User: The target is a zinc finger DksA/TraR C4-type domain-containing protein from Actinomycetes.

Target sequence: MTSSDPNWRQLLADERAYAQSRADELRDSLDALIRKRQNESDDDEHDPEGDSLSSQWSMLTGLLESSKRQLREIDEASARLAEGAYGFCSSCGEPIPEGQLMARPFRAHCVECAKTRESPA

Starting minibinder: SYEEDAELILRILSRLNGGPSTEEVIEKFLEKGIDDMVKKAKEQLKENGVEEYLEDADALKEYMEEVLQ

Predicted starting complex, target first:
């Protein structure tokens, strides 16, 4: 669990920085859409562009909410790391295989338990 | 979306390969074309026991075709 293990603290910090940067970019894009709509001055009063902006707004809002959920998951994984509970499946209690943690450092359940919850026997 | 799935896979591959940027992952995995990239990605996912991402790796094909247009 120690000296030759991956630096999970750093991997979680990297994931958090990425997710925060993505959330910041999405927020900037939403702000740009607001400014575009406020500055929209054209001859087209029955505006198909307005429908396109509404669609972009809905998509970007959804992506931003997804980024915020990921930030919360990352913070929860970091808390488990600080408490000594990191790397154990919250469902079965077994150690989570390293490859599964490398694939998603903030995961709380091993792949097997996650699959069982989707496919009842 | 396939864009979200492709980004997920590129970041996973980055971590599994010792942390190169996703741009470097694209450069290295795309050397012999998109189909080979998808094949290598799937092989590495299988080697690391995360076969749950194999379907997500198919998103790389659509993503790279879109980006390279």
């Amino acid at each position: 669990m120690t000296s030759s293990d991956p630096n999970w603290r750093q991997l979680l910090a990297d994931e958090r920085a990425y997710a925060q940067s993505r959330a910041d970019e999405l927020r900037d894009s939403l702000d740009a859409l607001i400014r575009k709509r406020q500055n929209e001055s054209d001859d087209d009063e029955h505006d198909p562009e307005g429908d396109s902006l509404s669609s972009q707004w809905s998509m970007l809002t959804g992506l931003l909410e997804s980024s915020k959920r990921q930030l919360r998951e990352i913070d929860e994984a970091s808390a488990r790391l600080a408490e000594g509970a990191y790397g154990f499946c919250s469902s079965c209690g077994e150690p989570i295989p390293e490859g599964q943690l490398m694939a998603r450092p903030f995961r709380a359940h091993c792949v097997e338990c996650a699959k069982t919850r989707e496919s009842p026997a | 979306s396939y864009e979200e799935d492709a980004e997920l896979i590129l970041r996973i591959l980055s971590r599994l390969n010792g942390g190169p940027s996703t741009e470097e992952v694209i450069e290295k995995f795309l050397e012999k074309g998109i189909d080979d990239m998808v094949k290598k990605a799937k092989e590495q996912l299988k080697e690391n026991g995360v076969e749950e991402y194999l379907e997500d790796a198919d998103a790389l094909k659509e993503y790279m075709e879109e980006v390279l247009q």

All structures and binding effects here are model predictions, so experiments might show something different.

The first trial puts phenylalanine in place of the binder's Tyr53, a loop residue that rests against target Ala103 and hydrogen-bonds to Arg107. Does binding go down?

Reply: No, it is predicted to go up. Phe53 lies against target Arg104, which suggests that the ring is useful without its hydroxyl. This variant becomes the parent sequence, the basis for further changes.

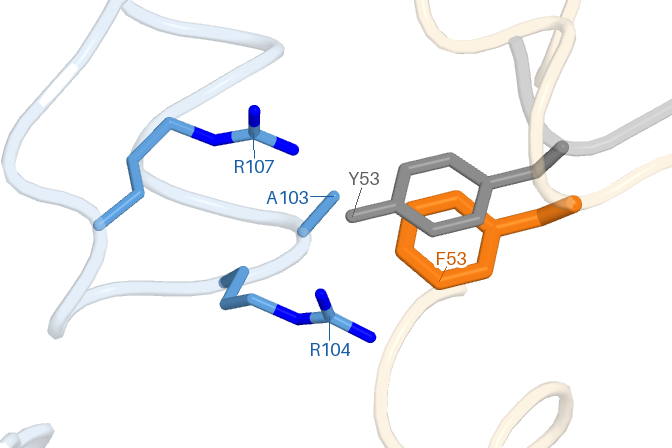
Phenylalanine (orange) in place of binder Tyr53 (gray), with target Ala103, Arg104 and Arg107 (blue). The close-ups each come from a single predicted structure, whose polar contacts are dashed; the discussion ignores those that don't recur across predictions.

User: Binder Val50, in the same loop, sits against target Gln100 and Ala103. Does glutamine in its place disrupt association?

Reply: Yes, predicted association is severely disrupted, and no reliable bound arrangement emerges. A longer, polar side chain probably fits poorly against the small, nonpolar Ala103. Val50 stays.

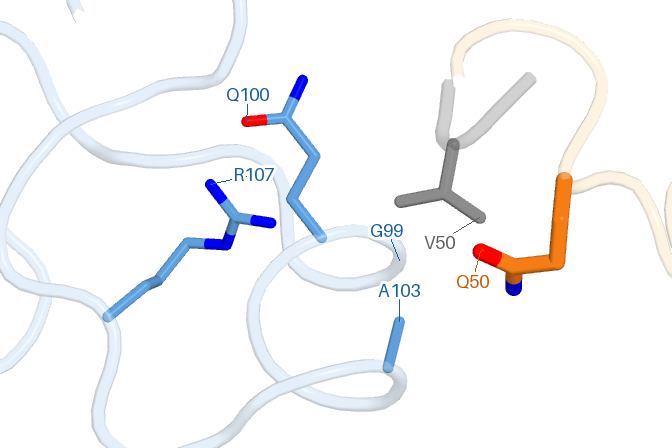
Glutamine in place of binder Val50, with target Gly99, Gln100, Ala103 and Arg107.

User: What happens with proline in place of binder Glu52, the loop residue that forms a salt bridge with target Arg107?

Reply: Predicted binding deteriorates sharply, leaving the binder's placement uncertain. Proline removes the negative charge and restricts the backbone, and either could be responsible. Glu52 stays.

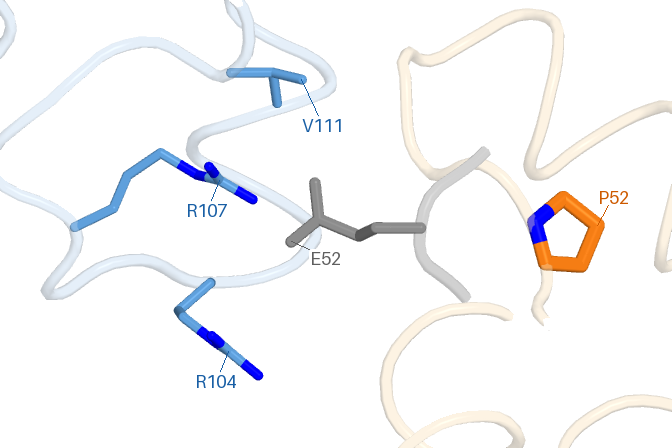
Proline in place of binder Glu52, overlaid on the parent's pose, with target Arg104, Arg107 and Val111.

User: Next come phenylalanine in place of Leu16 in the binder's first helix, and alanine and aspartate in place of loop residues Gly49 and Glu52. Leu16 grazes target Gly99 and Met102, Gly49 grazes Gln100 and Val111, and Glu52 pairs with Arg107. Would this variant outcompete the parent sequence?

Reply: No, it is expected to lose, and is dropped. Phe16 settles against target Gly99 and Met102, and the Ala49 backbone hydrogen-bonds to Gln100. But Asp52 touches target Val111 without the Arg107 salt bridge, and binder Val50 loses contact with Ala103. Aspartate may be too short, though the changes cannot be judged separately.

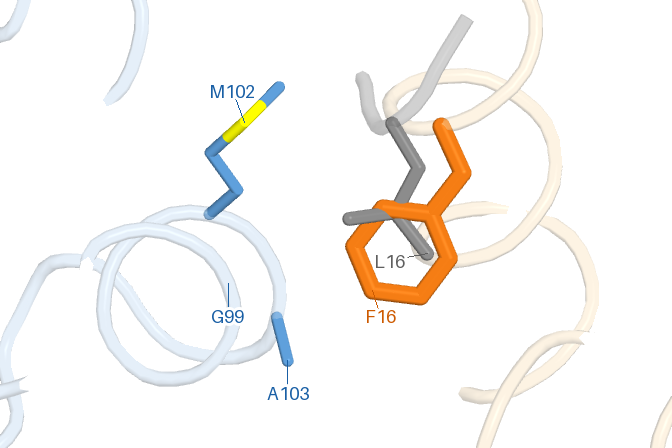
Phenylalanine in place of binder Leu16, with target Gly99, Met102 and Ala103.

User: Arg15, in the binder's first helix, forms a salt bridge with target Glu15, hydrogen-bonds to the backbone of Met102 and Ala103, and lies against Leu11, Met102 and Pro105. With isoleucine in its place, and threonine in place of the lightly touching Gly49, does binding go down?

Reply: Yes, predicted binding falls steeply, with no dependable complex. Isoleucine cannot supply arginine's polar contacts, a likely cause, although threonine may also strain the loop. Neither is kept.

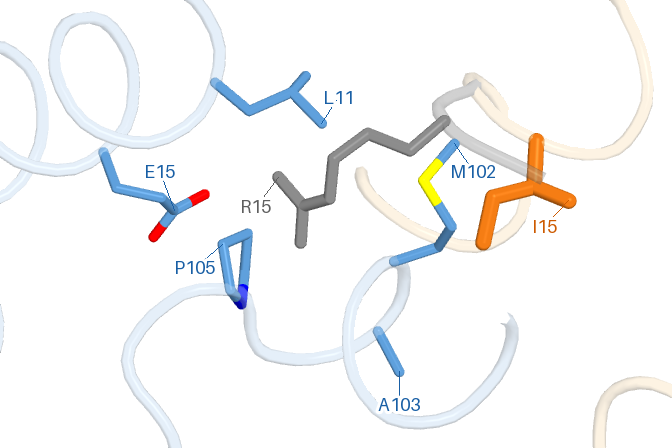
Isoleucine in place of binder Arg15, overlaid on the parent's pose, with target Glu15, Met102 and Ala103.

User: Does histidine in place of binder Ile12, which meets target Ala103 from the first helix, disrupt association?

Reply: Yes, modelled association is badly disrupted, and the binder finds no clear position. A polar ring is probably a poor partner for alanine's methyl group. Ile12 stays.

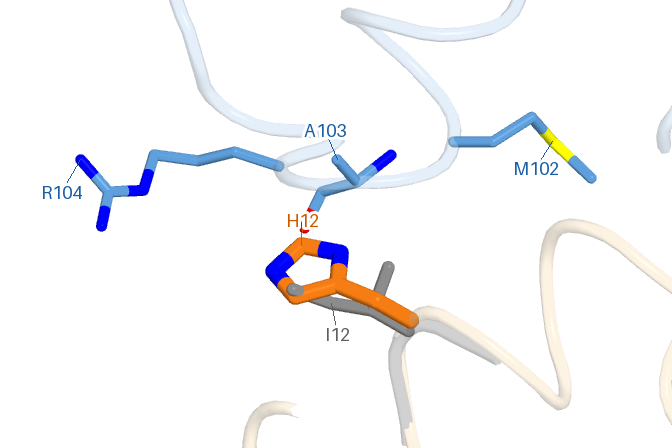
Histidine in place of binder Ile12, overlaid on the parent's pose, with target Met102, Ala103 and Arg104.

User: What happens with methionine in place of Ile9 and asparagine in place of Lys32, in the binder's first and second helices? Neither original residue steadily touches the target.

Reply: Binding is predicted to stay about level. The new residues make no lasting contact either, which may explain it. The parent sequence is unchanged.

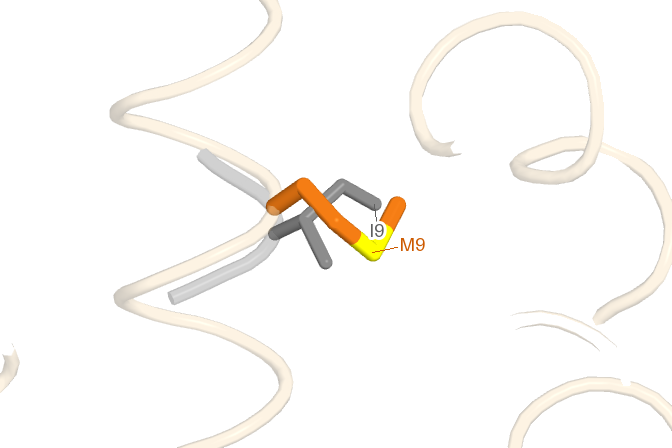
Methionine in place of binder Ile9, with no target residue close enough to draw.

User: Binder Glu7, in the first helix, hydrogen-bonds to target Tyr18, while Leu54, in the fourth, has no steady contact. Would histidine in place of Glu7 and phenylalanine in place of Leu54 outcompete the parent sequence?

Reply: Yes, the predictions suggest so, and both are carried forward. His7 only brushes target Tyr18 and Phe54 has no regular partner on the target, so the contacts do not explain the gain.

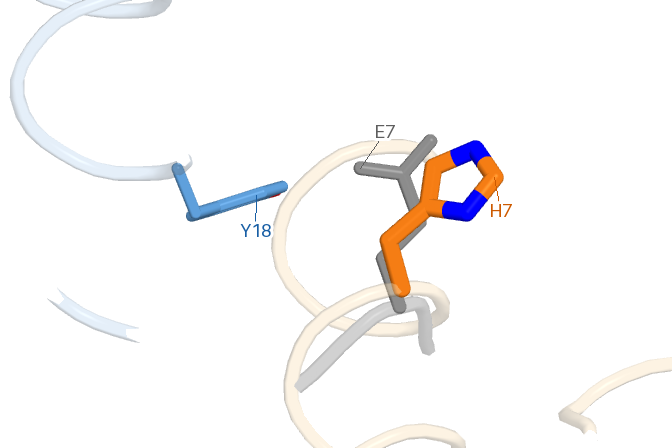
Histidine in place of binder Glu7, with target Tyr18.

User: Now the binder has methionine in place of His7, and glutamate in place of both Arg15 and Phe53. The old residues respectively brush target Tyr18, link Glu15 to the Met102 region, and lie against Arg104. Does binding go down?

Reply: Yes, computed binding drops greatly, without a trustworthy pose. Glutamate at binder position 15 would face the target's negative Glu15, so repulsion is plausible, as is harm from losing the Phe53 ring. All are discarded.

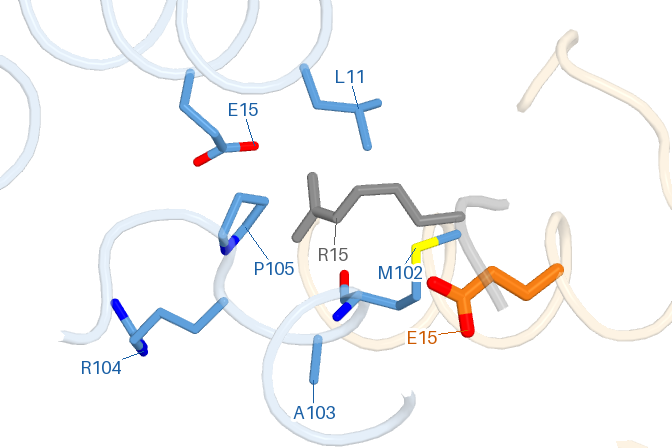
Glutamate in place of binder Arg15, overlaid on the parent's pose, with target Glu15, Met102 and Pro105.

User: Do isoleucines in place of Val25 and Met64, in the binder's second and fourth helices and without steady target contacts, disrupt association?

Reply: No, predicted association is essentially unaffected, perhaps because both isoleucines also stay off the interface. Neither is adopted here.

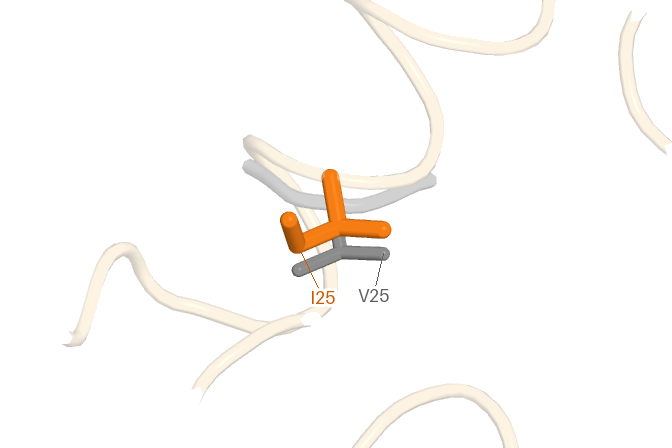
Isoleucine in place of binder Val25, with no target residue in range.

User: What happens with asparagine in place of binder Arg15, the partner of target Glu15, and alanine in place of binder Leu16, which skims Gly99, Met102 and Ala103?

Reply: Binding is expected to deteriorate greatly, and no convincing complex forms. Both side chains are shorter and probably cannot reach those partners. The parent sequence stands.

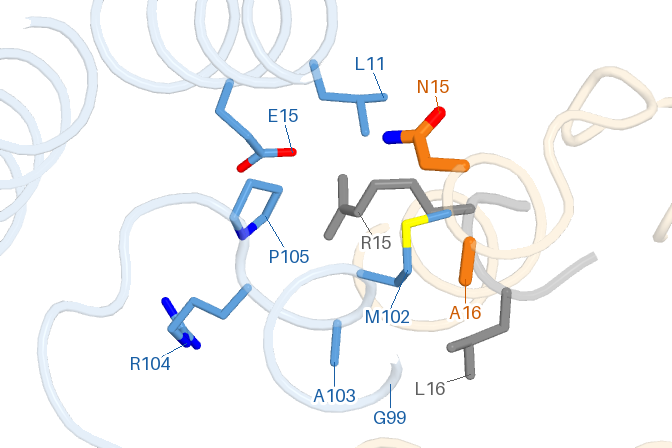
Asparagine and alanine in place of binder Arg15 and Leu16, overlaid on the parent's pose, with target Glu15, Gly99 and Met102.

User: Would isoleucine in place of binder Met64, which is off the interface, outcompete the parent sequence as a lone change?

Reply: No, it is predicted to lose and is set aside. Ile64 has no steady contact, and binder Leu16 actually sits more firmly against target Met102, so the contacts leave the loss unexplained.

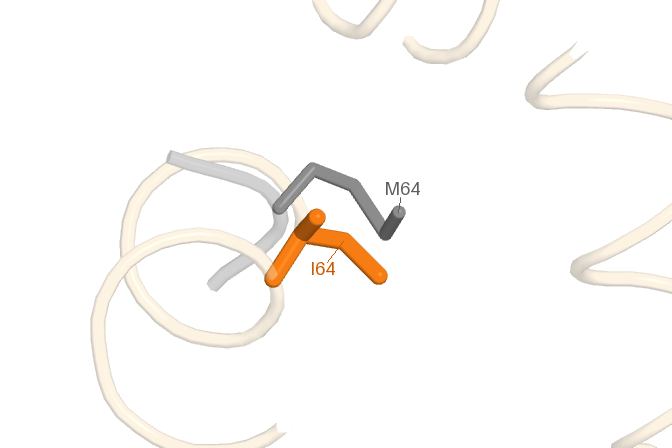
Isoleucine in place of binder Met64, with no target residue near enough to show.

User: Lys28, in the binder's second helix, has no lasting target contact. With isoleucine in its place, does binding go down?

Reply: Yes, predicted binding goes far down, and the pose becomes unreliable. No lost contact accounts for this, though an effect on the binder's own fold is possible. Lys28 stays.

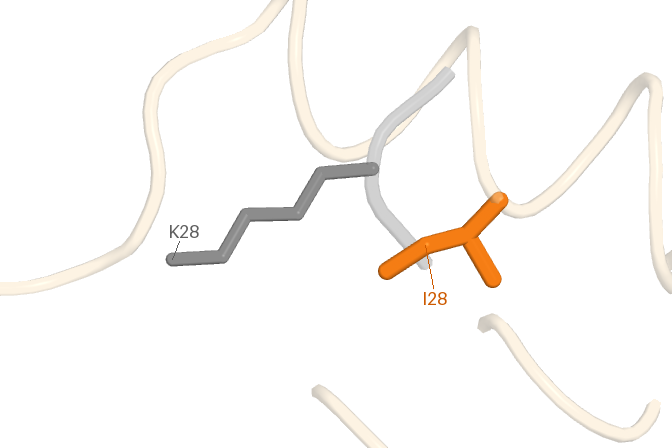
Isoleucine in place of binder Lys28, overlaid on the parent's pose, with no target residue in range.

User: Binder Asn48, in the third helix, rests on target Gly99, while Arg15 holds Glu15 and the backbone around Met102. Does tryptophan in place of both disrupt association?

Reply: Yes, computed association is heavily disrupted, with no settled placement. Tryptophan cannot form the salt bridge, and either bulky ring might crowd the interface. Neither is kept.

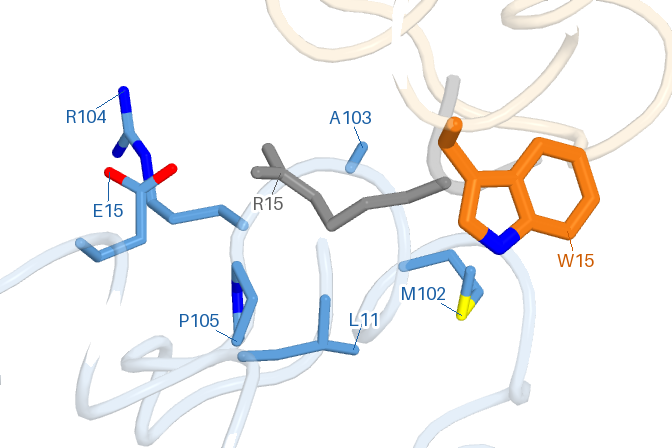
Tryptophan in place of binder Arg15, with target Leu11, Glu15, Met102 and Pro105.

User: What happens when the binder carries tyrosine in place of Leu16, lysine in place of second-helix Leu30, and isoleucine in place of Met64? Only Leu16 reaches the target, lightly, at Gly99, Met102 and Ala103.

Reply: Predicted binding improves, and all three enter the parent sequence. Tyr16 lies against target Gly99 and Met102 and hydrogen-bonds to the Gly99 backbone, while binder Phe53 gains contact with Ala103. Lys30 and Ile64 remain off the interface. Glycine leaves its backbone accessible, which may suit a ring tipped with a hydroxyl, but tyrosine's share is not isolated.

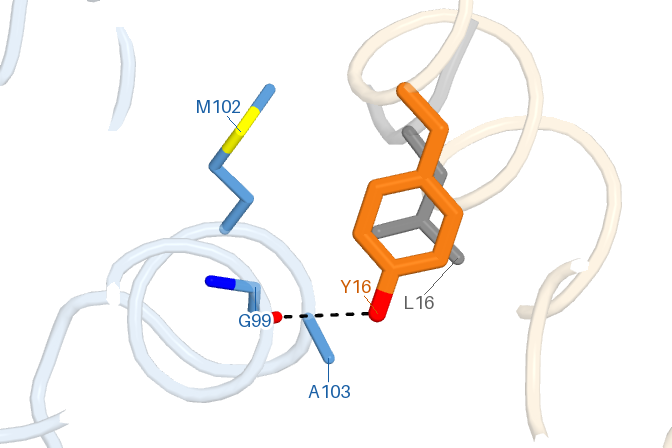
Tyrosine in place of binder Leu16, with target Gly99, Met102 and Ala103.

User: The binder's first helix now takes tyrosine in place of Arg11, lysine in place of Arg15 and leucine in place of Tyr16. Both arginines pair with target Glu15, Arg11 also leans on Tyr18, and Tyr16 covers Gly99 and Met102. Would this outcompete the parent sequence?

Reply: No, it is expected to lose by a wide margin, lacking a credible pose, and is dropped. Lysine keeps the charge but not arginine's broad hydrogen-bonding group. That may matter, as may the loss of the Arg11 and Tyr16 contacts.

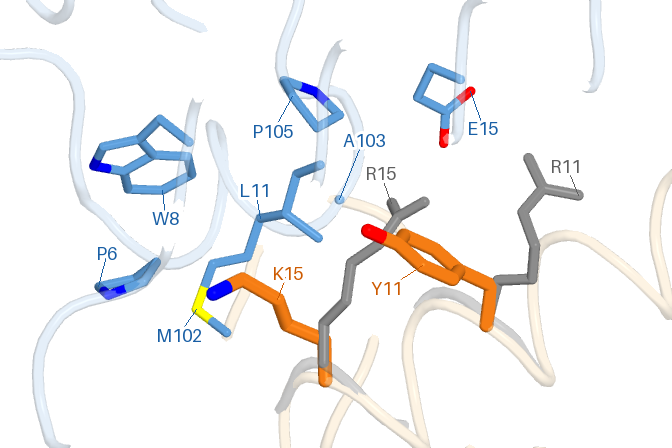
Lysine and tyrosine in place of binder Arg15 and Arg11, overlaid on the parent's pose, with target Leu11, Glu15 and Met102.

User: Leu8 and Asp36, in the binder's first and third helices, have no steady target contact. With arginine in place of Leu8 and glutamate in place of Asp36, does binding go down?

Reply: No, modelled binding goes up, and both are carried forward. Glu36 makes no lasting contact, and Arg8 comes near the like charge of target Arg104, normally unfavorable. The contacts offer no explanation.

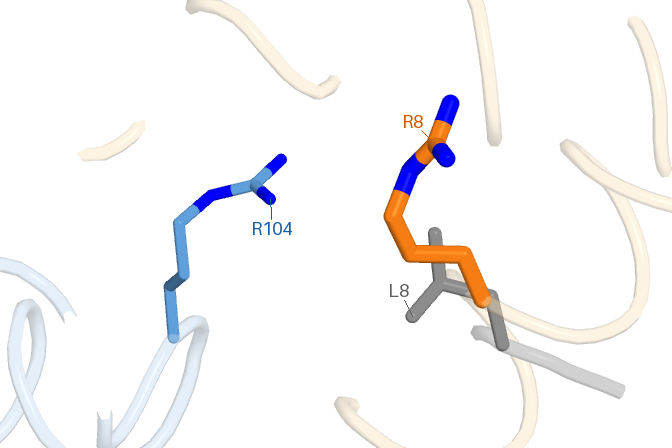
Arginine in place of binder Leu8, with target Arg104.

User: Do phenylalanine in place of binder Ile12, which meets target Ala103, and arginine in place of binder Glu52, which pairs with Arg107, disrupt association?

Reply: Yes, predicted association suffers greatly, with no clear docking position. Arg52 might repel target Arg107, and the ring may be too large beside Ala103. Both are discarded.

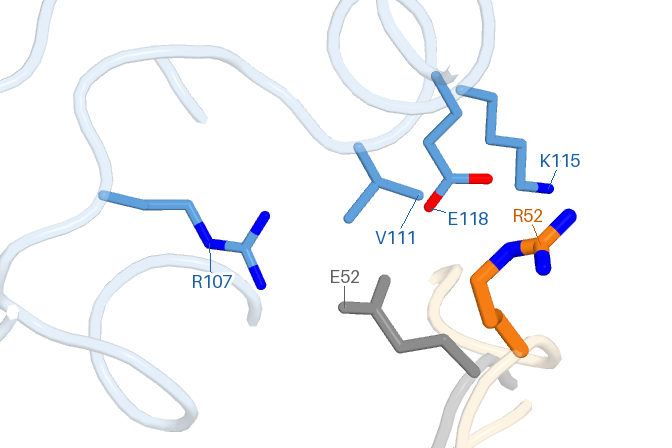
Arginine in place of binder Glu52, overlaid on the parent's pose, with target Arg107, Val111, Lys115 and Glu118.

User: What happens with alanine in place of binder Ile12, against target Ala103, and aspartate in place of binder Tyr16, against Gly99 and Met102?

Reply: Computed binding deteriorates severely, and the complex is poorly defined. Both changes remove nonpolar surface that probably helps seat the first helix. Neither is kept.

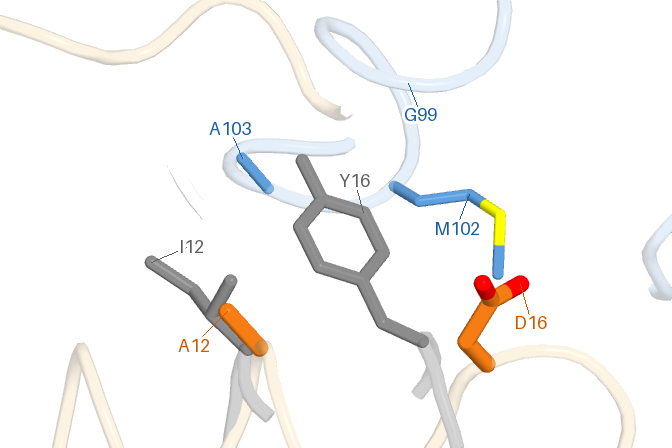
Aspartate and alanine in place of binder Tyr16 and Ile12, overlaid on the parent's pose, with target Gly99, Met102 and Ala103.

User: Which design is best overall?

Reply: The one that has acquired His7, Arg8, Tyr16, Lys30, Glu36, Phe53, Phe54 and Ile64. It is predicted to bind far better than the starting design, with a confidently modelled interface.

Final sequence: SYEEDAHRILRILSRYNGGPSTEEVIEKFKEKGIDEMVKKAKEQLKENGVEEFFEDADALKEYIEEVLQ

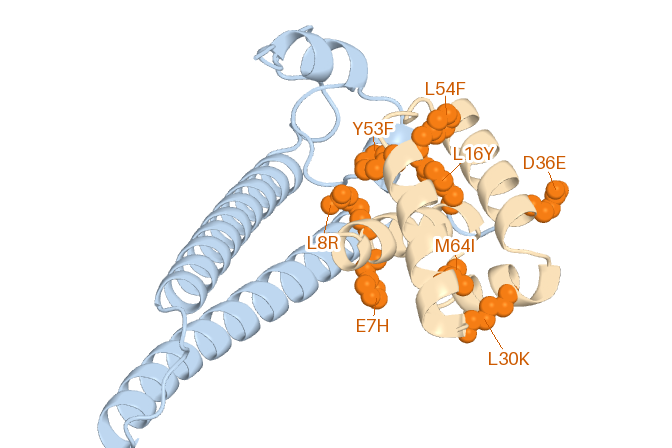
The final complex, with the target pale blue, the binder pale orange and side chains that differ from the start as orange spheres.

User: What does this target want from a binder?

Reply: The predictions favor nonpolar packing around target Ala103, flanked by complementary charges. The binder supplies that packing through branched Ile12 and Val50 and aromatic Phe53, each supported by a lone change. Tyr16 adds a ring and a hydrogen bond at target Gly99, which binder Asn48 also touches.

For charge, they favor binder Arg11 and Arg15 facing target Glu15, with Arg15 also bonding to the Met102 backbone, and binder Glu52 facing target Arg107. Every variant lacking Arg15 fares far worse, though each carries other changes. Binder Glu4 pairs with target Arg22 in the final model but is untested.

The predictions argue against polar replacements at binder positions 12 and 50, proline at 52, and probably shorter or oppositely charged side chains at 15 and 52. They also caution against assuming that positions without target contacts, such as binder Lys28, are free to change.